A nanobody against a DUF4258 domain-containing protein

A protein surface that mixes charged side chains, nonpolar patches and exposed backbone poses a problem of matching: a binder must cover the nonpolar parts without stranding polar groups away from water. One such site lay on a DUF4258 domain-containing protein from Rhodospirillales, and its partner here was a 112-residue nanobody. All structures and outcomes described were computed, from predictions assessed at the binding interface, and none was measured.

Target sequence: MYEDEAETIRTMMRARARIIYSKHADRERMPEREITDRDVRTVLETCLEITQIRENDQGPVWSVEGHDLDGRRLRICVAVKARRNIVIVVTTIELK

Starting nanobody: EVQLVESGGGLVQAGGSLRLSCVASGIITRRSILAWYRQPPGNERDWVATIVVKITEYADSVKGRFTVSRDNAKNTLYLQMNSLEPEDTATYYCWDQNRKIWGQGTLVTVSS

Predicted complex (target, then binder):
Amino acid sequence: MYEDEAETIRTMMRARARIIYSKHADRERMPEREITDRDVRTVLETCLEITQIRENDQGPVWSVEGHDLDGRRLRICVAVKARRNIVIVVTTIELK
Amino acid sequence: EVQLVESGGGLVQAGGSLRLSCVASGIITRRSILAWYRQPPGNERDWVATIVVKITEYADSVKGRFTVSRDNAKNTLYLQMNSLEPEDTATYYCWDQNRKIWGQGTLVTVSS
């Protein structure tokens, strides 16, 4: 569905994108689900698919889905900054 | 070795259009982060646009007037420049972020 966007994430991660976490992701969602930076990086690097792109006040937010190292299915909602190769993690969600 | 070669620069009147090309001579990854920069006379090199796959970003000064694109089959990066202004006068460079290489540049002069 969003294959160009999925390939964009994979390309940025292959180019060693810097990951920046919002306070919400870092202080609330990731601890609640025991989601680590390594889990997030694994999901982004493999980027199984992007299921949704949603506009908010600060631009589009991409829902990246994939599996962490333990096999959990996660949704990592990100904003991308292509010029500086930055991926901003807005929130994380554990899926069933 | 891999080289980037820009072309399409020249003299154009304000309001006109030009299309720049950047061709890689050699093996280039199809999944590179590619960009255009420009260096106005006597100034530093400024960012113009970036493309990753088909996702694009533009400097505010060119947004709506310039379009970056790529043709992976031809290993070519393009910059379509419309509604050119004298302030767009610069040497334009392509940049491959993955390989950290610059092209040689192509001069664009916009006369009033």

Numbering ran sequentially along each chain, not by an antibody scheme. The target offered a helical face from Asp4 to Ala15, strand residues Trp62, Val80, Lys81 and Asn85, and a loop bearing Ala82 and Arg83. All mutations were in the binder, and each variant was compared with the parent sequence, the best design up to that point.

The first variant combined I33F in CDR1 with T50L, V53I and I55Y in CDR2. On the target, Ile33 had touched Asn85; Thr50, Ala82 and Arg83; Val53, Asp4, Glu7 and Thr8; and Ile55, Thr8 and Trp62. The variant was predicted to bind more strongly and became the parent sequence. Phe33 reached the target's Thr11, Met12 and Ala15, while Tyr55 added packing against Val80 and Ala82 and a hydrogen bond to the Val80 backbone. The rings probably covered more nonpolar surface, although no single mutation could be credited.

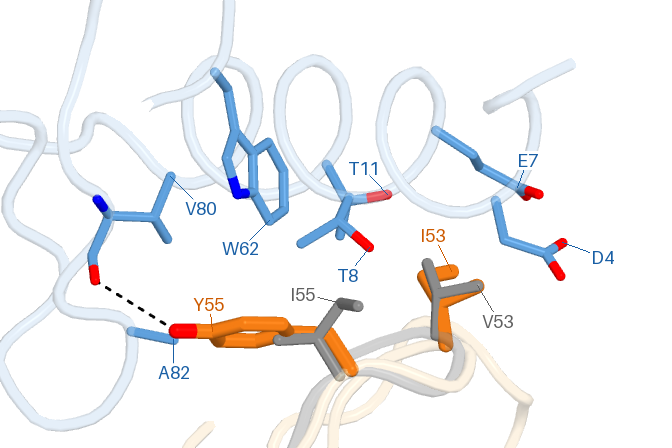
I55Y and V53I near the target's Asp4, Thr8, Trp62 and Val80, with old side chains gray, new ones orange and target residues blue. These views use one predicted model apiece and draw its polar contacts as dashes; the discussion ignores those that don't recur across predictions.

Next came L50T and, in CDR3, Q97Y. Leu50 had rested on the target's Ala82, and Gln97 had only grazed Ala82, Arg83 and Asn85. The computed outcome was a gain in binding, and both mutations were kept. Thr50 still met Ala82, while Tyr97 lay against the target's Arg83 and hydrogen-bonded to its backbone. This firmer hold on the loop may have outweighed the loss of salt bridges from the binder's Arg30 to the helix.

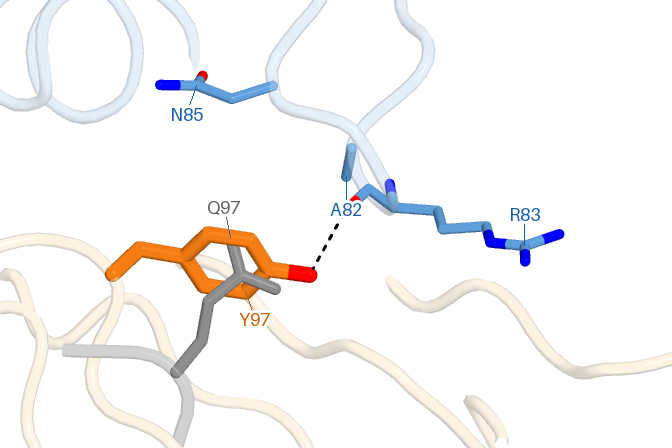
Q97Y beside the target's Ala82, Arg83 and Asn85.

R31D, I53V, Y55L and Y97L were then introduced together. Arg31 had paired with the target's Glu7, close to the like charge of Arg14; Ile53 had lain on the helix; and both tyrosines had bonded to target backbone. Predicted affinity decreased relative to the parent sequence. Asp31 formed a salt bridge with the target's Arg14, but leucine has no hydroxyl and both backbone bonds disappeared, a plausible source of the loss.

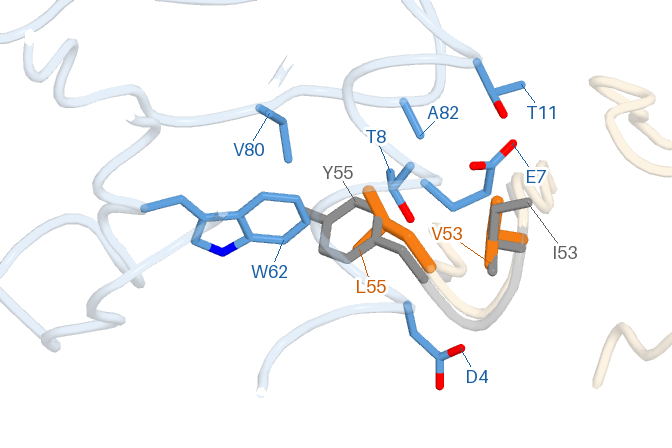
I53V and Y55L with the target's Asp4, Thr8, Trp62 and Val80.

Another variant paired E57Y with Y97L. Glu57 had packed against the target's Lys81 and Ala82 and hydrogen-bonded to the backbone of Ala82 and Arg83, while Tyr97 held Arg83. With these mutations in place, the modelled binding was far weaker. The nanobody shifted, Tyr57 touched only Ala82, and Leu97 moved to Ala15 and Asn85. Losing both residues' hydrogen bonds probably loosened the grip on the target loop.

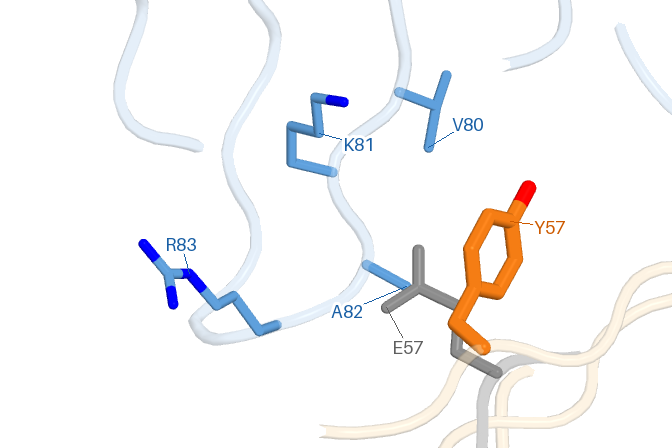
E57Y beside the target's Val80, Lys81, Ala82 and Arg83.

R31N, V52H, Y97E and N98F altered the binder's contacts with Glu7, with Thr8 and Thr11, and with Arg83, along with Asn98's faint touch on Thr11 and Ala15. Upon these mutations, the complex was predicted to form far less readily. No reliable placement emerged, so contacts could not explain the result, though histidine may have fitted poorly where valine met the helix.

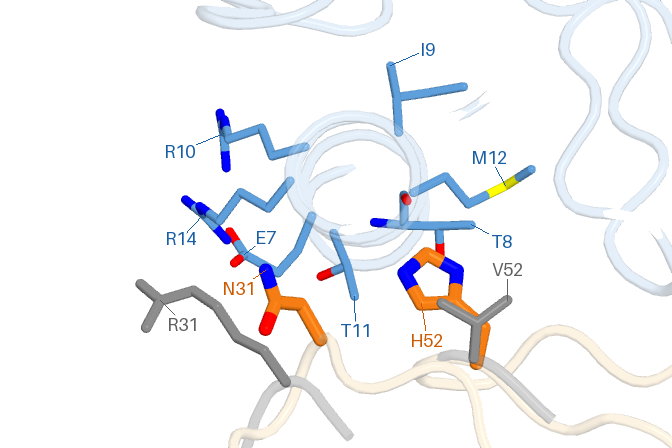
V52H and R31N, laid onto the earlier pose, near the target's Glu7, Thr8, Thr11 and Arg14.

The next variant carried R31Y, L34M, I53V and N98Q. Arg31 had formed its salt bridge with the target's Glu7, Ile53 had covered Asp4, Glu7 and Thr8, Asn98 had skimmed the helix, and Leu34 had made no steady contact. In the prediction, this variant seemed to bind more strongly, and it became the parent sequence. Tyr31 packed on Glu7 without a salt bridge, and the other positions kept much the same contacts. Relief of repulsion from the target's Arg14 may have helped, but Asp31 had also removed that repulsion in a weaker variant, so the cause remained uncertain.

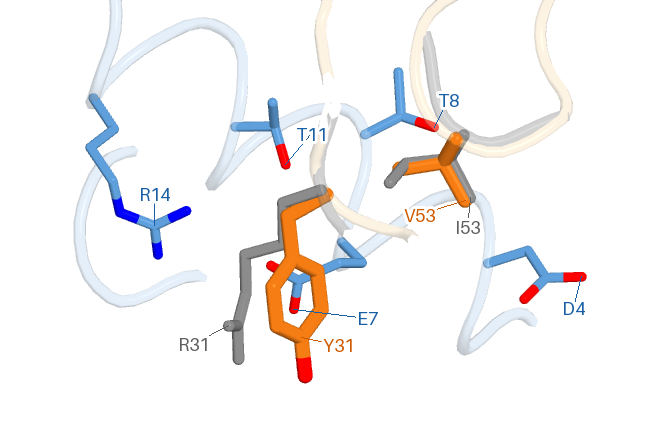
I53V and R31Y near the target's Asp4, Glu7, Thr8 and Arg14.

T29S, F33E, Q98N and R99S followed. Of the old residues only Phe33 was well engaged, spanning the target's Thr11, Met12, Ala15, Ala82 and Asn85. The predicted outcome was a large loss of binding, with no trustworthy arrangement of the chains. A carboxylate was probably costly to bury on that largely nonpolar patch.

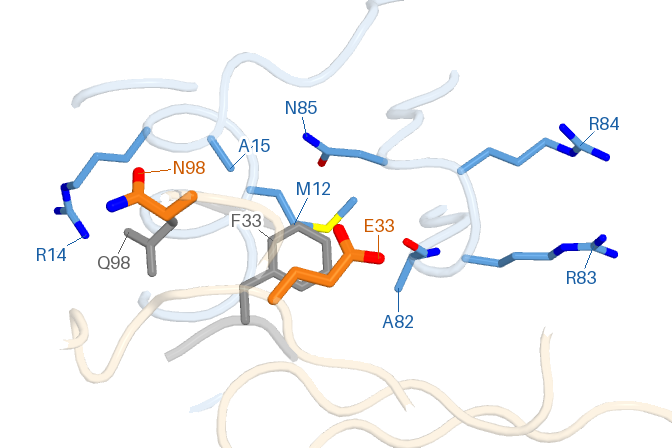
F33E and Q98N, laid onto the earlier pose, near the target's Met12, Ala15, Ala82 and Asn85.

F33H, V52H, V53F and K54R changed the Phe33 contact, both valines lying on the target helix, and Lys54's salt bridge to the target's Asp4. Computed affinity fell sharply, and the binding position was left unresolved. Added polarity at 33 and 52, or bulk at 53, could each have contributed.

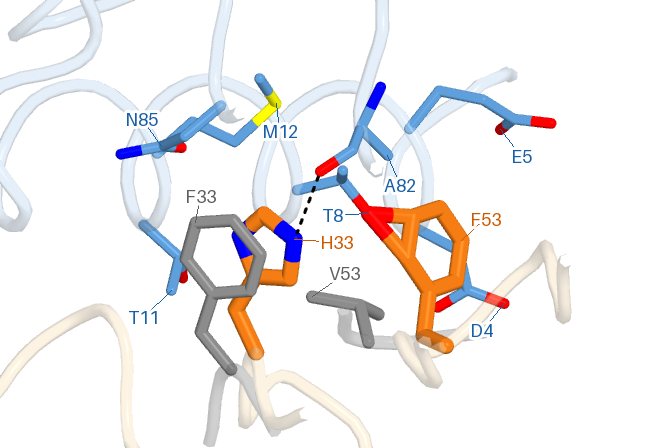
F33H and V53F near the target's Asp4, Thr8, Met12 and Asn85.

F33E, Q98N and R99S were also tried with K100Q. Phe33 had bridged the target's helix and strand, whereas Gln98 and Lys100 had only brushed the helix and Arg99 had no steady partner. This binder was expected to bind much more weakly. Again no dependable pose appeared, consistent with a penalty for charge at 33.

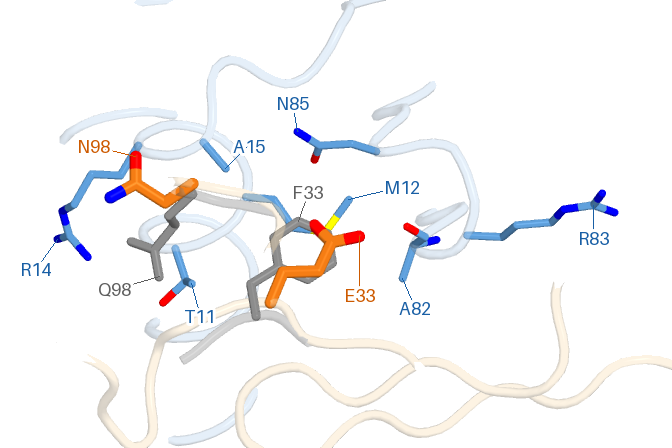
F33E and Q98N, laid onto the earlier pose, near the target's Thr11, Met12, Ala15 and Asn85.

V52K, V53T, Y55V and E57V replaced the CDR2 residues that touched the target's helix, its Trp62 and Val80, and its loop backbone. The modelled complex formed far less readily. The nanobody moved to another surface, where Lys52 paired with the target's Asp39 and Asp70 and Thr53 bonded to Glu34. These new polar contacts apparently could not replace the original fit.

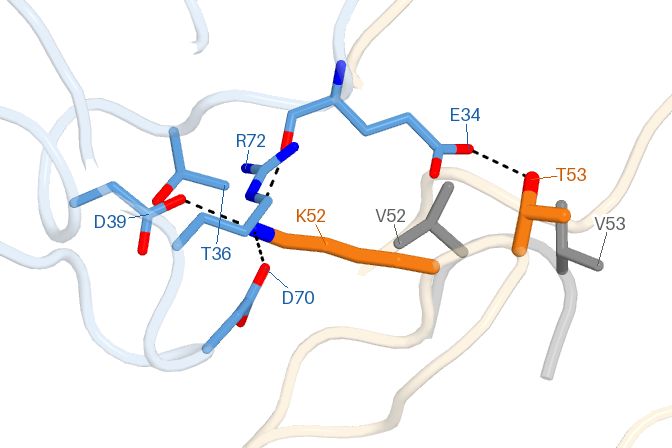
V52K and V53T near the target's Glu34, Asp39 and Asp70, with the old binder laid onto the new pose.

Y55W and Y97N exchanged the tyrosines bonded to the target backbone at Val80 and Arg83. The variant was predicted to bind about as strongly as the parent sequence, which was retained. Both bonds were lost, but Trp55 packed on the target's Thr8, Pro60, Trp62 and Val80, and the binder's Val52 gained a backbone hydrogen bond to Thr8. These gains may have compensated, suggesting that neither tyrosine was indispensable.

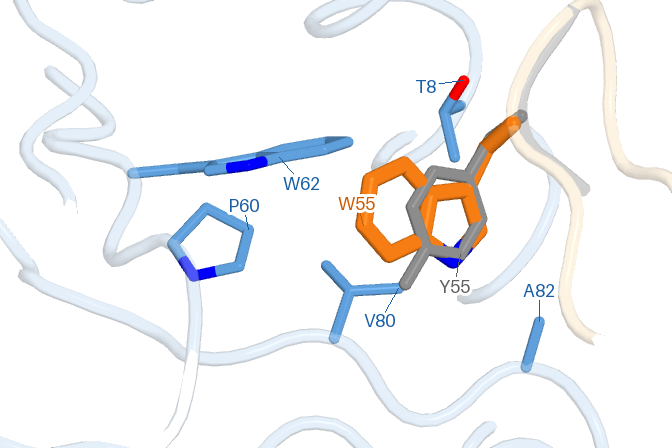
Y55W among the target's Thr8, Pro60, Trp62 and Val80.

F33L and Y97D replaced the rings lying on the target's Met12 patch and on Arg83. The computed result was a large loss of binding. Leu33 reached only Asn85, much as the starting isoleucine had, and Asp97 formed no salt bridge with Arg83. Since Tyr97 had just proved replaceable in another setting, reduced coverage at 33 was a likely contributor.

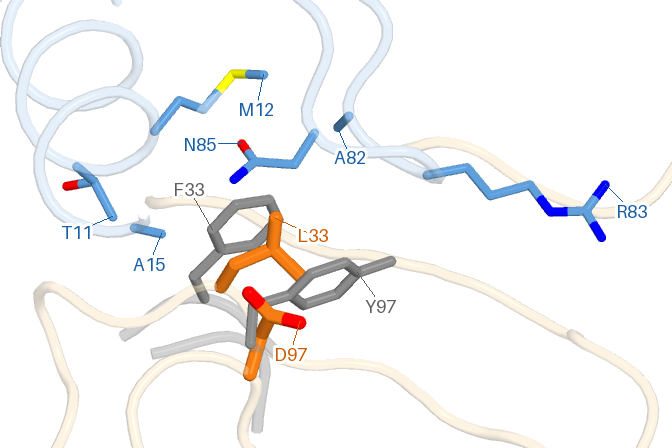
F33L and Y97D near the target's Met12, Ala15, Arg83 and Asn85.

T50Y and K54R changed a small residue touching the target's Ala82 and the lysine paired with Asp4. Predicted affinity dropped steeply. Arg54 preserved the salt bridge and Tyr50 added contact with Arg83, but the binder's Tyr55 lost its packing on Val80 and Ala82, and Glu57 its bond to Ala82. The ring at 50 probably crowded its neighbors off the target.

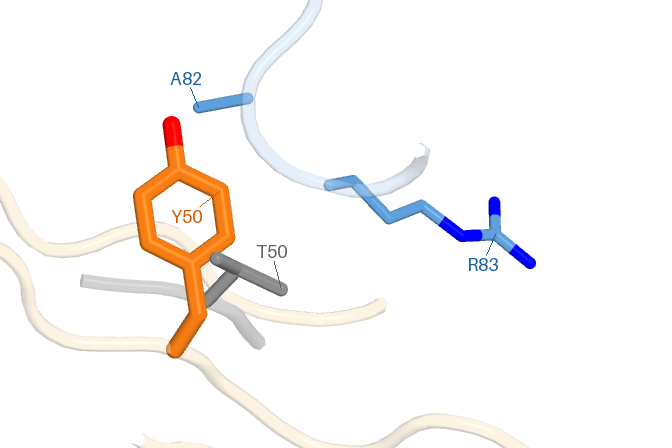
T50Y beside the target's Ala82 and Arg83.

Y31L, V53L, Y55K and Y97T removed the tyrosines at the target's Glu7, Trp62 and Arg83 and lengthened the valine on the helix. With these in place, the binder was modelled as much weaker and had no convincing pose. Lysine may have suited the nonpolar surface around Trp62 poorly, though its effect was not isolated.

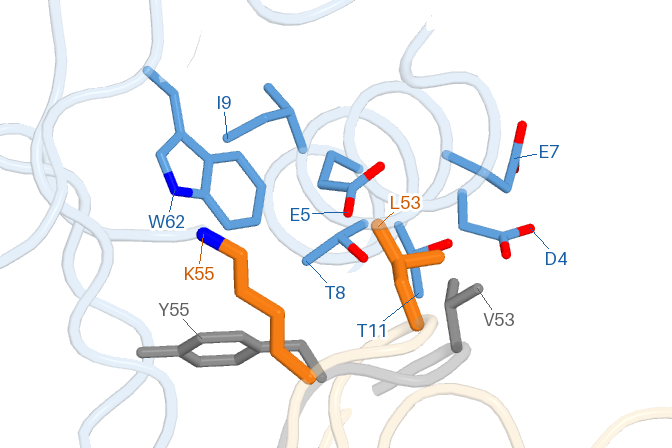
V53L and Y55K, laid onto the earlier pose, near the target's Asp4, Glu7, Thr8 and Trp62.

Y31F, F33L, V53D and Y55R altered residues contacting the target's Glu7, Met12, Asp4 and Trp62, respectively. The complex was predicted to form far less readily, and its geometry was uncertain. Asp53 would have faced the acidic Asp4 and Glu7, a likely repulsion added to the loss of rings at 33 and 55.

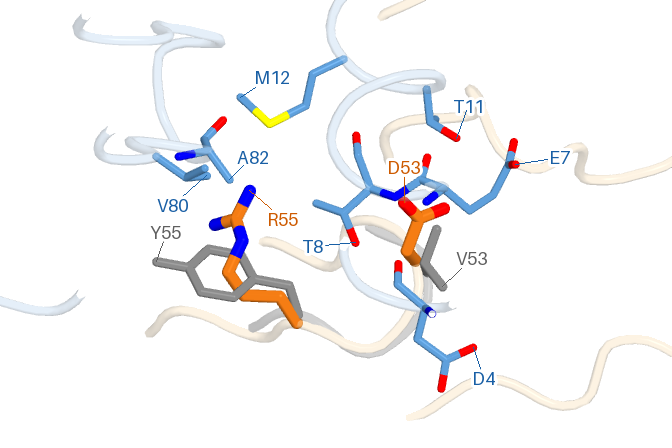
Y55R and V53D, laid onto the earlier pose, near the target's Asp4, Glu7, Thr8 and Val80.

F33E and Q98N were then tested as a pair, replacing the broad contact around the target's Met12 and a marginal one at Thr11 and Ala15. Binding appeared far weaker in the prediction, again without a settled pose. Because Asn98 had been present in earlier parent sequences, glutamate at 33 was the likelier cause.

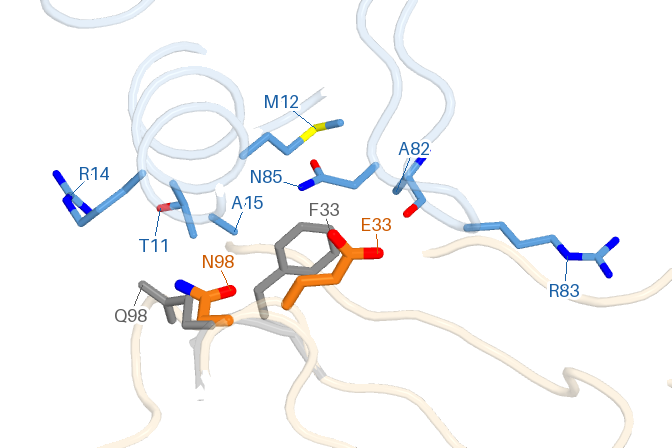
F33E and Q98N, laid onto the earlier pose, near the target's Thr11, Met12, Ala15 and Ala82.

The best design overall was the sixth variant, which differed from the start by R31Y, I33F, L34M, I55Y, Q97Y and N98Q. Its interface was confidently modelled, and its predicted binding was far better than that of the starting nanobody.

Final nanobody: EVQLVESGGGLVQAGGSLRLSCVASGIITRYSFMAWYRQPPGNERDWVATIVVKYTEYADSVKGRFTVSRDNAKNTLYLQMNSLEPEDTATYYCWDYQRKIWGQGTLVTVSS

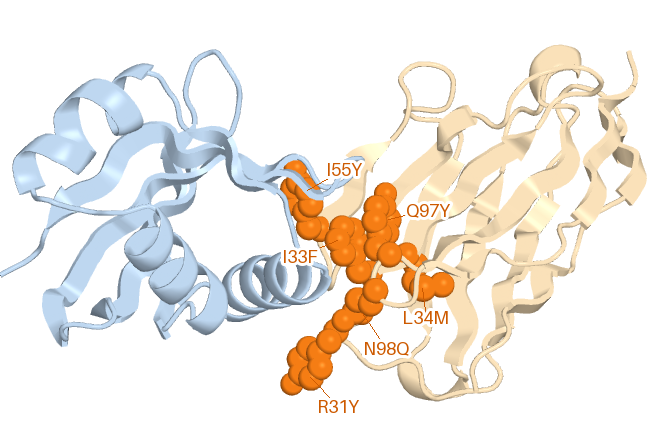
The final complex, with the target pale blue, the binder pale orange and side chains that differ from the start as orange spheres.

The predictions favored a binder that held the target's helix and loop together, with phenylalanine at 33 over Met12 and Ala15 and a large aromatic at 55 against Trp62 and Val80. Along the helix, they favored compact nonpolar residues at binder positions 52 and 53, lysine at 54 opposite Asp4, and tyrosine at 31 against Glu7. At the loop, the binder's Glu57 supplied backbone hydrogen bonds, supported by a small Thr50, by Trp47 against Arg83, and by a useful but replaceable Tyr97. Although mutations were always tested in groups, the predictions argued against charge or a smaller side chain at 33, charge at 52, 53 or 55, a bulky ring at 50, and giving up the carboxylate at 57.